# Antibody Fv variants against NIF3

The target was NIF3 (NGG1p interacting factor 3). Its binding site combined two helices with neighbouring loops and strand residues, offering small nonpolar patches among mostly acidic side chains.

Target sequence: MLKLIYYVPDENLEDTKNAVFAAGAGGIGEYTNCAWQVLGTGQFKPQEGADPHIGEVGKLEQVEEWRVEILVPDEKAVEVAKALKESHPYEEPAFEFIQLLDIEV

Starting heavy and light variable domains: VH: EVQLVQSGAEVKKPGESLKISCKGSGYDFTFSWSGWVRQMPGKGLEWMGIIFPISSIIRYSPSFQGQVTISADKSITTAYLQWSSLKASDTAMYYCARALGGSGGYLEYWGQGTLVTVSS VL: DIVMTQTPLSSPVTLGQPASISCRSSQSLVERGGVNRLSWLQQRPGQPPRLLIYKASNRASGVPDRFSGSGAGTDFTLKISRVEAEDVGVYYCMQGLTFTYTFGGGTKVEIK

This is the structural model for those sequences.
């Protein structure tokens, strides 16, 4: 089981969640469309050689964005990543998959 | 090879319904944005709307919201553009296009066009 | 809506000479990741549009290297280094910054 973590502007939050759910994300037992999200502030500072034109070189940029966390079956990871990339407003969206341990108690 | 094949030309009367199609092949239709573009006779290009078939996300141009219905059938890799009641002003060439880039930023491949003529 | 303004409206060109088409947007086309969401399309007489340039400067597959795109933000240029007979048609810029695309009014390139 993987956890998908990705970052998205508010206006694209619901569309990207629906895309990844349709690709097989967000199932927990008998529940579907399971997700967690938090509004935060992303930041970056473009350096000389940043391409294409991004903000102002040497100026810290800050943007509001959602961090979204959704469980993904291992066998669905490629399809889910594909759905995320195509529905995301950015050419190179920030996202990662984290492997989860299966702890038996 | 990527192909977008549209349904044939249509001659209609005002008030009639119409559904035109665009069949995509040679690419992953389910995970690609499909868009519709209108070109009125002698005029430029107008974006109508776009669909993401896997999730059925649909975004319409404000000018076309409520005027047409965009849909897709993943099982036959086909996108549709539909009118419930045609007007003479709907006379135009209609293109479908496959979008590339996040949220459908670029119209990479185009269909051959469907000429729709609406006249009394 | 983002307004796209193309100049010139018509560009008659001698064969083998360069052509230059300008496109200006009412707002910046740079998305947060730094990509300019500007495309150039070619429509030959009686044909559907064809993608020439995406991301302001990237040539699409099968597009000859005599076509080049440049610019950023609000000001963009399409250049044809040596116009050939097959380049006759209407050229459109298009913004793809959001789900709401807009096109320039078109520039007709013709041989004089």
């Amino acid at each position: 089981m993987l956890k998908l973590i990705y970052y998205v502007p508010d206006e694209n939050l619901e569309d990207t969640k629906n895309a990844v759910f349709a690709a097989g994300a967000g199932g927990i037992g008998e529940y579907t469309n399971c997700a967690w999200q938090v509004l935060g502030t992303g930041q970056f500072k473009p350096q000389e050689g940043a391409d294409p034109h991004i903000g102002e070189v040497g100026k810290l940029e800050q943007v509001e964005e959602w961090r979204v966390e959704i469980l993904v079956p291992d066998e669905k990871a490629v399809e889910v990543a594909k759905a995320l990339k195509e529905s995301h407003p950015y050419e190179e969206p920030a996202f990662e998959f984290i492997q989860l341990l299966d702890i038996e108690v | 090879e990527v192909q977008l094949v549209q349904s044939g030309a249509e001659v209609k009367k005002p008030g009639e319904s119409l559904k035109i199609s665009c069949k995509g092949s040679g690419y992953d239709f389910t995970f690609s944005w499909s868009g519709w573009v209108r070109q009125m006779p002698g005029k430029g290009l107008e974006w109508m709307g776009i669909i993401f078939p896997i999730s059925s996300i649909i975004r319409y141009s404000p000018s076309f919201q409520g005027q047409v219905t965009i849909s897709a059938d993943k099982s036959i890799t086909t996108a549709y553009l539909q009118w419930s009641s045609l007007k003479a002003s709907d006379t135009a060439m209609y293109y479908c296009a496959r979008a590339l880039g996040g949220s459908g930023g670029y119209l990479e491949y185009w269909g051959q066009g469907t000429l729709v003529t609406v006249s009394s | 809506d983002i307004v796209m303004t193309q100049t010139p409206l018509s560009s008659p060109v001698t064969l083998g000479q360069p052509a230059s088409i300008s496109c200006r947007s009412s707002q910046s086309l740079v998305e947060r990741g730094g990509v300019n969401r500007l495309s150039w399309l070619q429509q030959r007489p009686g044909q559907p549009p064809r993608l020439l340039i995406y991301k302001a400067s990237n040539r699409a597959s099968g597009v000859p290297d005599r076509f080049s795109g440049s610019g950023a933000g609000t000001d963009f240029t399409l250049k044809i280094s040596r116009v050939e007979a097959e380049d006759v048609g209407v050229y459109y810029c298009m913004q793809g910054l959001t789900f709401t695309y807009t096109f320039g009014g078109g520039t007709k390139v013709e041989i004089k």

Every structure and binding outcome here came from prediction, not measurement. Numbering is sequential along each chain, and binder residues are labelled heavy or light.

At the start, the heavy chain covered the helices around target A19 and E86, while the light chain met the loop carrying target P89, Y90 and E91. Each variant was built on, and compared with, the best design so far, called the current lead.

## Heavy CDR-H2 and CDR-H3

The heavy S55→A variant was a stronger predicted binder than the starting design and became the current lead. Both side chains rested against target A19, and alanine's methyl group probably suited that nonpolar neighbour better than a hydroxyl did.

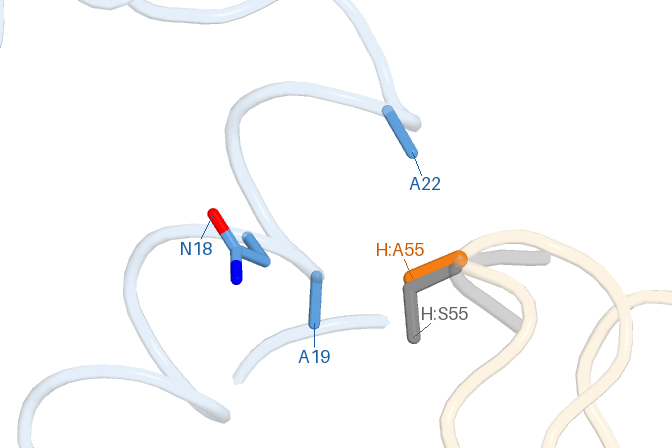
Heavy S55→A beside target N18, A19 and A22, with the old side chain gray, the new one orange and target residues blue. Throughout, dashed lines are the polar contacts of just the one model drawn; the text goes by what most predictions agree on, which may be fewer bonds.

With heavy I57→F, the current lead remained by far the better predicted binder. Isoleucine had lain against target D15 and A19. The variant could not be placed reliably on the target, so crowding by the larger ring was only a possible explanation.

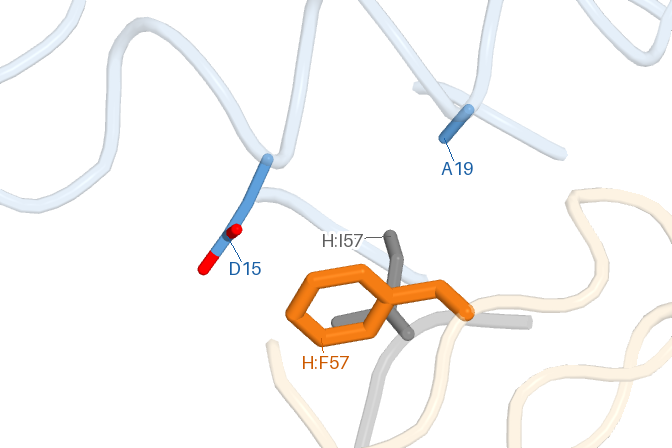
Heavy I57→F with target D15 and A19.

Modelling suggested that heavy S103→G enhanced recognition, and the mutation was kept. Glycine retained the backbone hydrogen bond to target H88 but gave up another to target E86, along with packing against target P89. These losses did not explain the gain, though glycine's flexibility may have eased the loop's fit.

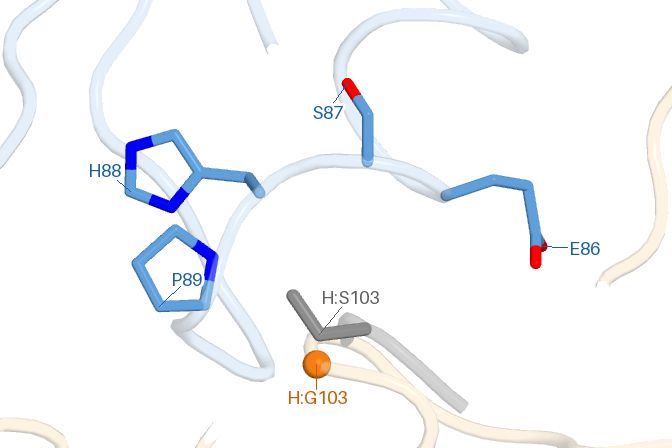
Heavy S103→G with target E86, S87, H88 and P89.

## Light CDR-L1 and CDR-L3

For predicted binding, light E31→G was neutral, and it was not retained. Glutamate had only grazed target I54, P89, Y90 and E91, so there was probably little to lose. Nearby, light R32 traded its contact with target V63 for one with target P9 and a salt bridge to target E11.

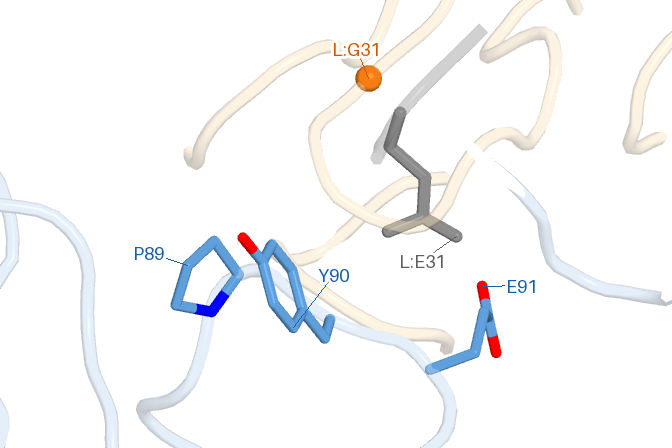
Light E31→G with target P89, Y90 and E91.

Together, light E31→R and T98→N appeared to leave predicted affinity higher, and both were carried forward. The arginine merely brushed target H53. The asparagine's amide formed a hydrogen bond to target N12, which threonine had scarcely reached. Heavy G103 also gained a backbone bond to target P89, and light R32 settled against target I54. The amide's bond was a plausible contributor, but neither mutation was tested alone.

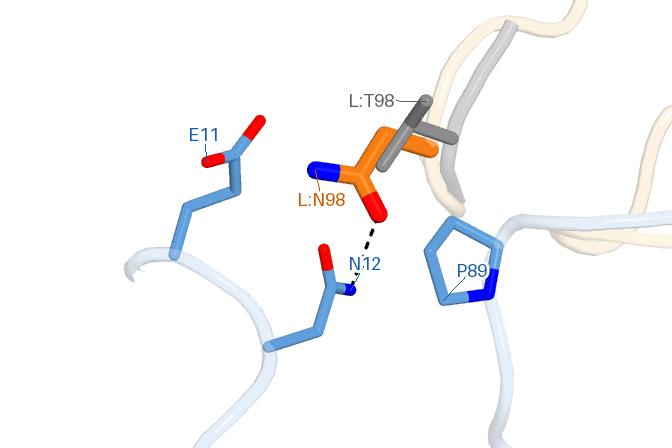
Light T98→N with target E11, N12 and P89.

## The target D15 helix and P89 loop

Heavy I57→L, placed in the current lead, left predicted binding where it was and was not adopted. Leucine lay against target D15 as isoleucine had, suggesting that either aliphatic shape fitted.

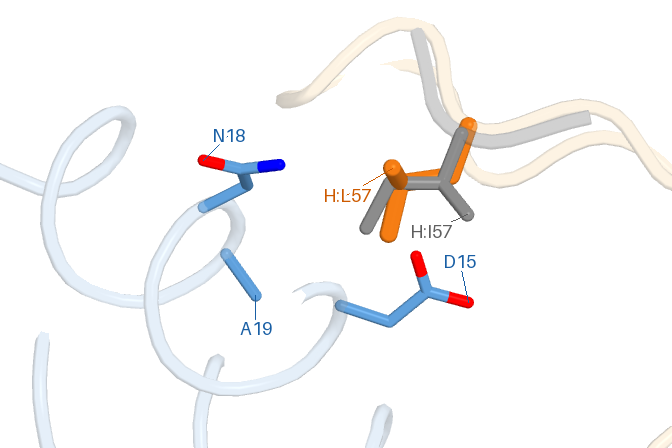
Heavy I57→L with target D15, N18 and A19.

The light R31→Q variant was predicted to be an equivalent binder, so arginine stayed. Glutamine reached the backbone of target P89 with a hydrogen bond, whereas arginine had made only a marginal contact with target H53. Light R37 lost its own bond to that backbone, so the changes may have cancelled.

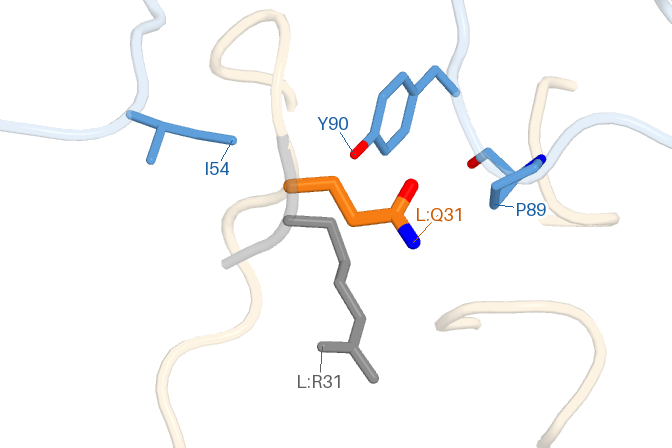
Light R31→Q with target I54, P89 and Y90.

Heavy G103→K left the current lead the better predicted binder. Glycine's backbone bonds to target H88 and P89 disappeared, as did the bond from heavy G102 to target E91. Despite its complementary charge, lysine only skimmed target E86 and E91. As with serine, a side chain here seemed to suit the loop less well than none.

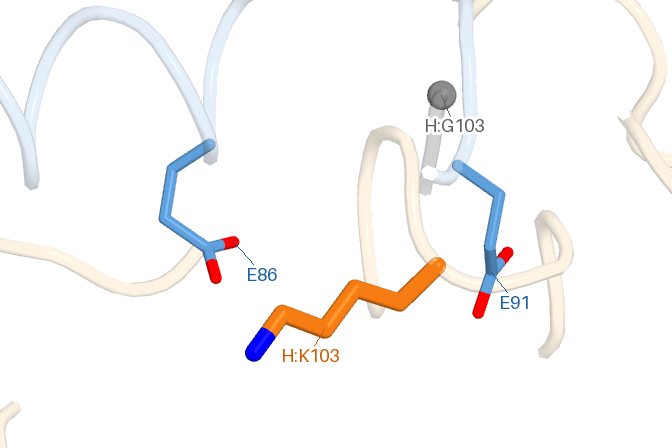
Heavy G103→K with target E86 and E91, the old binder laid onto the new pose.

## Around target Y90 and E86

Modelling suggested that light R32→Y with light F99→I greatly hindered recognition, and the pair was dropped. Tyrosine still lay against target V63 and Y90 and exchanged target I54 for F44, but arginine's salt bridge to target E65 was gone. Isoleucine hardly reached target S87, where phenylalanine had covered both S87 and H88. Two CDR-H3 backbone bonds also vanished, although light R31 gained a salt bridge to target E11. Lost charge pairing, lost aromatic packing or both could have been responsible.

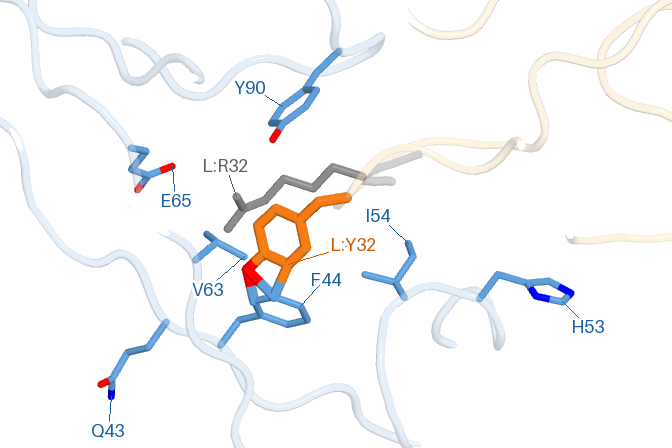
Light R32→Y with target F44, I54, V63, E65 and Y90.

For predicted binding, heavy F52→Y combined with light V30→A was strongly detrimental, and neither was kept. Tyrosine preserved the contacts with target A19 and E86, and alanine the one with target H53. Only the contact between light R32 and target V63 was lost, which hardly explained so large a drop. Burying a hydroxyl or shrinking the valine might have been costly, but the two effects were not separated.

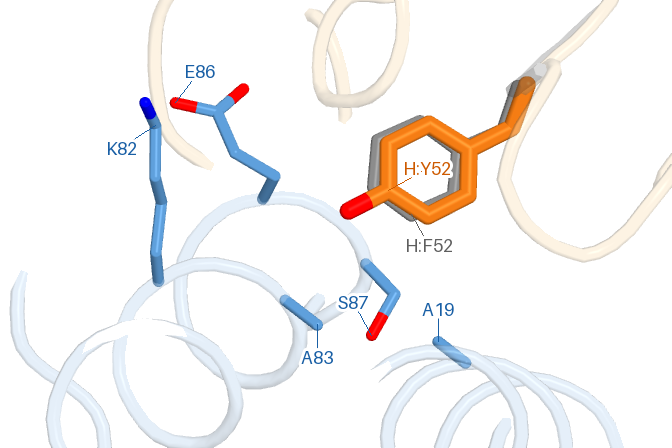
Heavy F52→Y with target A19, A83, E86 and S87.

Heavy W33→K seemed to leave predicted affinity lower, so tryptophan stayed. Lysine kept the hydrogen bond to the backbone of target E86 and added a salt bridge to its side chain. However, heavy G102 lost its bond to target E91, and heavy I54 replaced heavy F52 against target A19. The rigid indole may have supported the neighbouring loops in a way that flexible lysine could not.

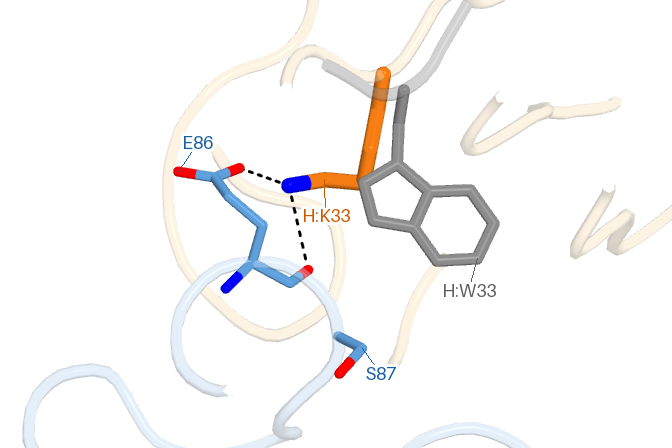
Heavy W33→K with target E86 and S87.

## Heavy CDR-H2 along target D15 to A23

Heavy I57→K shifted predicted binding very unfavorably and was discarded. Lysine stayed against target D15 and formed a salt bridge with it, but packing against target A19, H53 and I54 was lost elsewhere. Alongside the phenylalanine and leucine results, this suggested that a medium aliphatic side chain mattered more here than charge pairing.

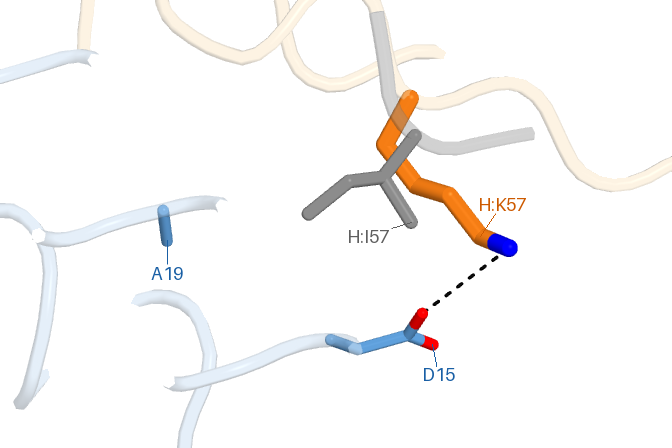
Heavy I57→K with target D15 and A19.

The heavy I54→L variant was a stronger predicted binder and became the current lead. Isoleucine had rested on target A22, while leucine reached both A22 and A23. Branching farther from the backbone probably let it cover this alanine patch better, even though heavy F52 lost contact with target A19.

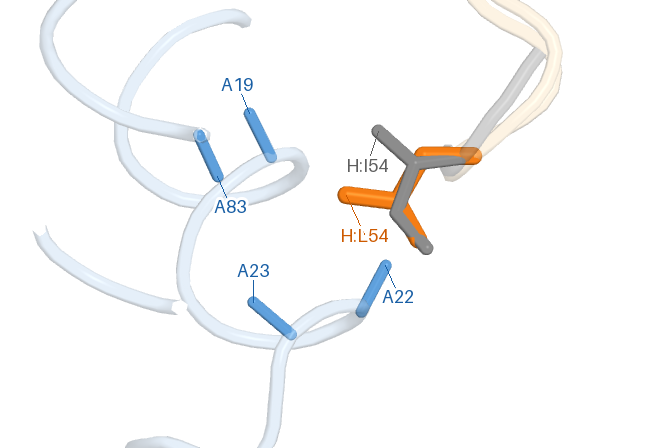
Heavy I54→L with target A19, A22, A23 and A83.

## Light CDR-L1 at the target H53 loop

With light V30→L, the current lead was matched in predicted binding and stayed unchanged. Valine and leucine both only grazed target H53, so the extra carbon apparently added no useful packing.

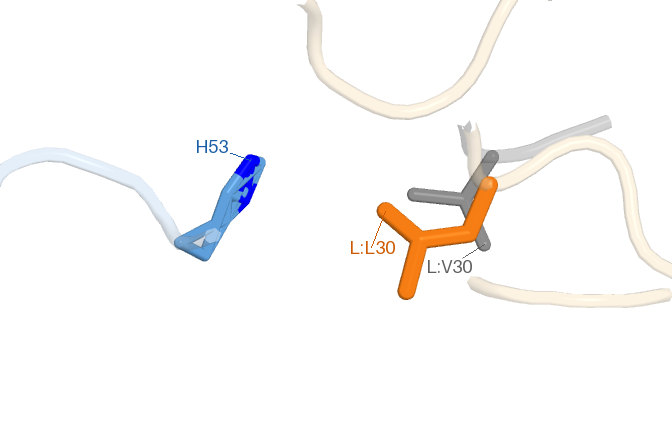
Light V30→L with target H53.

Modelling suggested that light G33→A did not affect recognition, and glycine was retained. Glycine had brushed target I54, and alanine added equally faint contacts with target D51 and H53, probably too peripheral to matter.

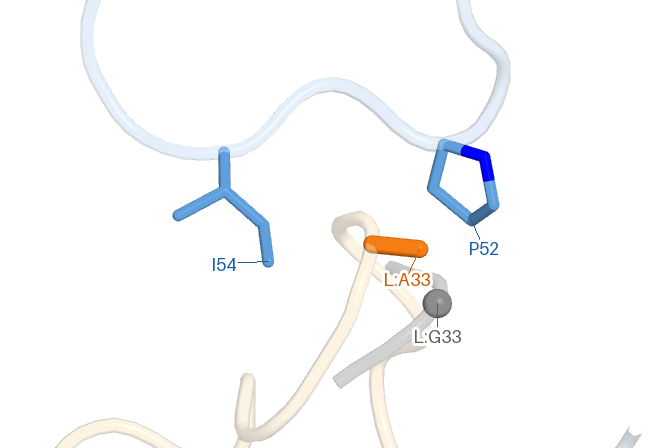
Light G33→A with target P52 and I54.

## The whole interface

The best design carried heavy I54→L, S55→A and S103→G with light E31→R and T98→N. It was predicted to bind far better than the start, and its interface was modelled with confidence.

Final sequences: VH: EVQLVQSGAEVKKPGESLKISCKGSGYDFTFSWSGWVRQMPGKGLEWMGIIFPLASIIRYSPSFQGQVTISADKSITTAYLQWSSLKASDTAMYYCARALGGGGGYLEYWGQGTLVTVSS VL: DIVMTQTPLSSPVTLGQPASISCRSSQSLVRRGGVNRLSWLQQRPGQPPRLLIYKASNRASGVPDRFSGSGAGTDFTLKISRVEAEDVGVYYCMQGLNFTYTFGGGTKVEIK

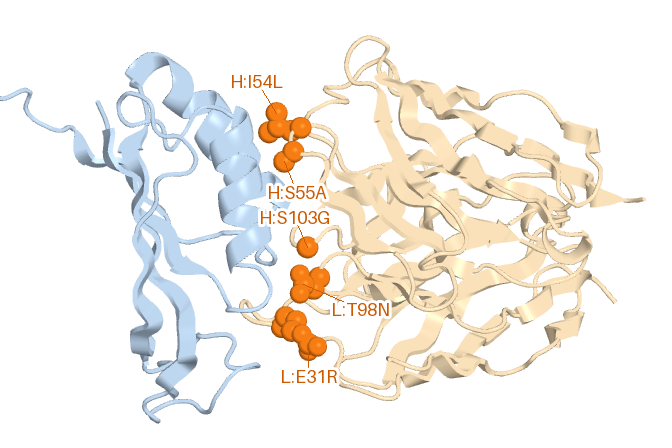
The final complex, with the target pale blue, the binder pale orange and side chains that differ from the start as orange spheres.

On the helices, the predictions favored closely fitted nonpolar side chains: leucine at heavy 54, alanine at heavy 55, and isoleucine or leucine at heavy 57. Along target E86 to E91, they favored tryptophan at heavy 33 and glycine at heavy 103, both bonding to the target's backbone. Heavy F31 packing and the salt bridges from heavy D28, heavy R59 and light K55 to target K82, D15 and E91, respectively, were present but never varied.

Heavy F52 and light R32, N98 and F99 also carried the interface, though support for these aromatic, cationic and amide side chains came only from paired mutations. Single changes at light 30, 31 and 33 made little difference. The predictions argued against phenylalanine at heavy 57, against the pairs that replaced light R32 and F99 or heavy F52 and light V30, and against lysine at heavy 33, 57 or 103, even where it formed a salt bridge with this acidic surface.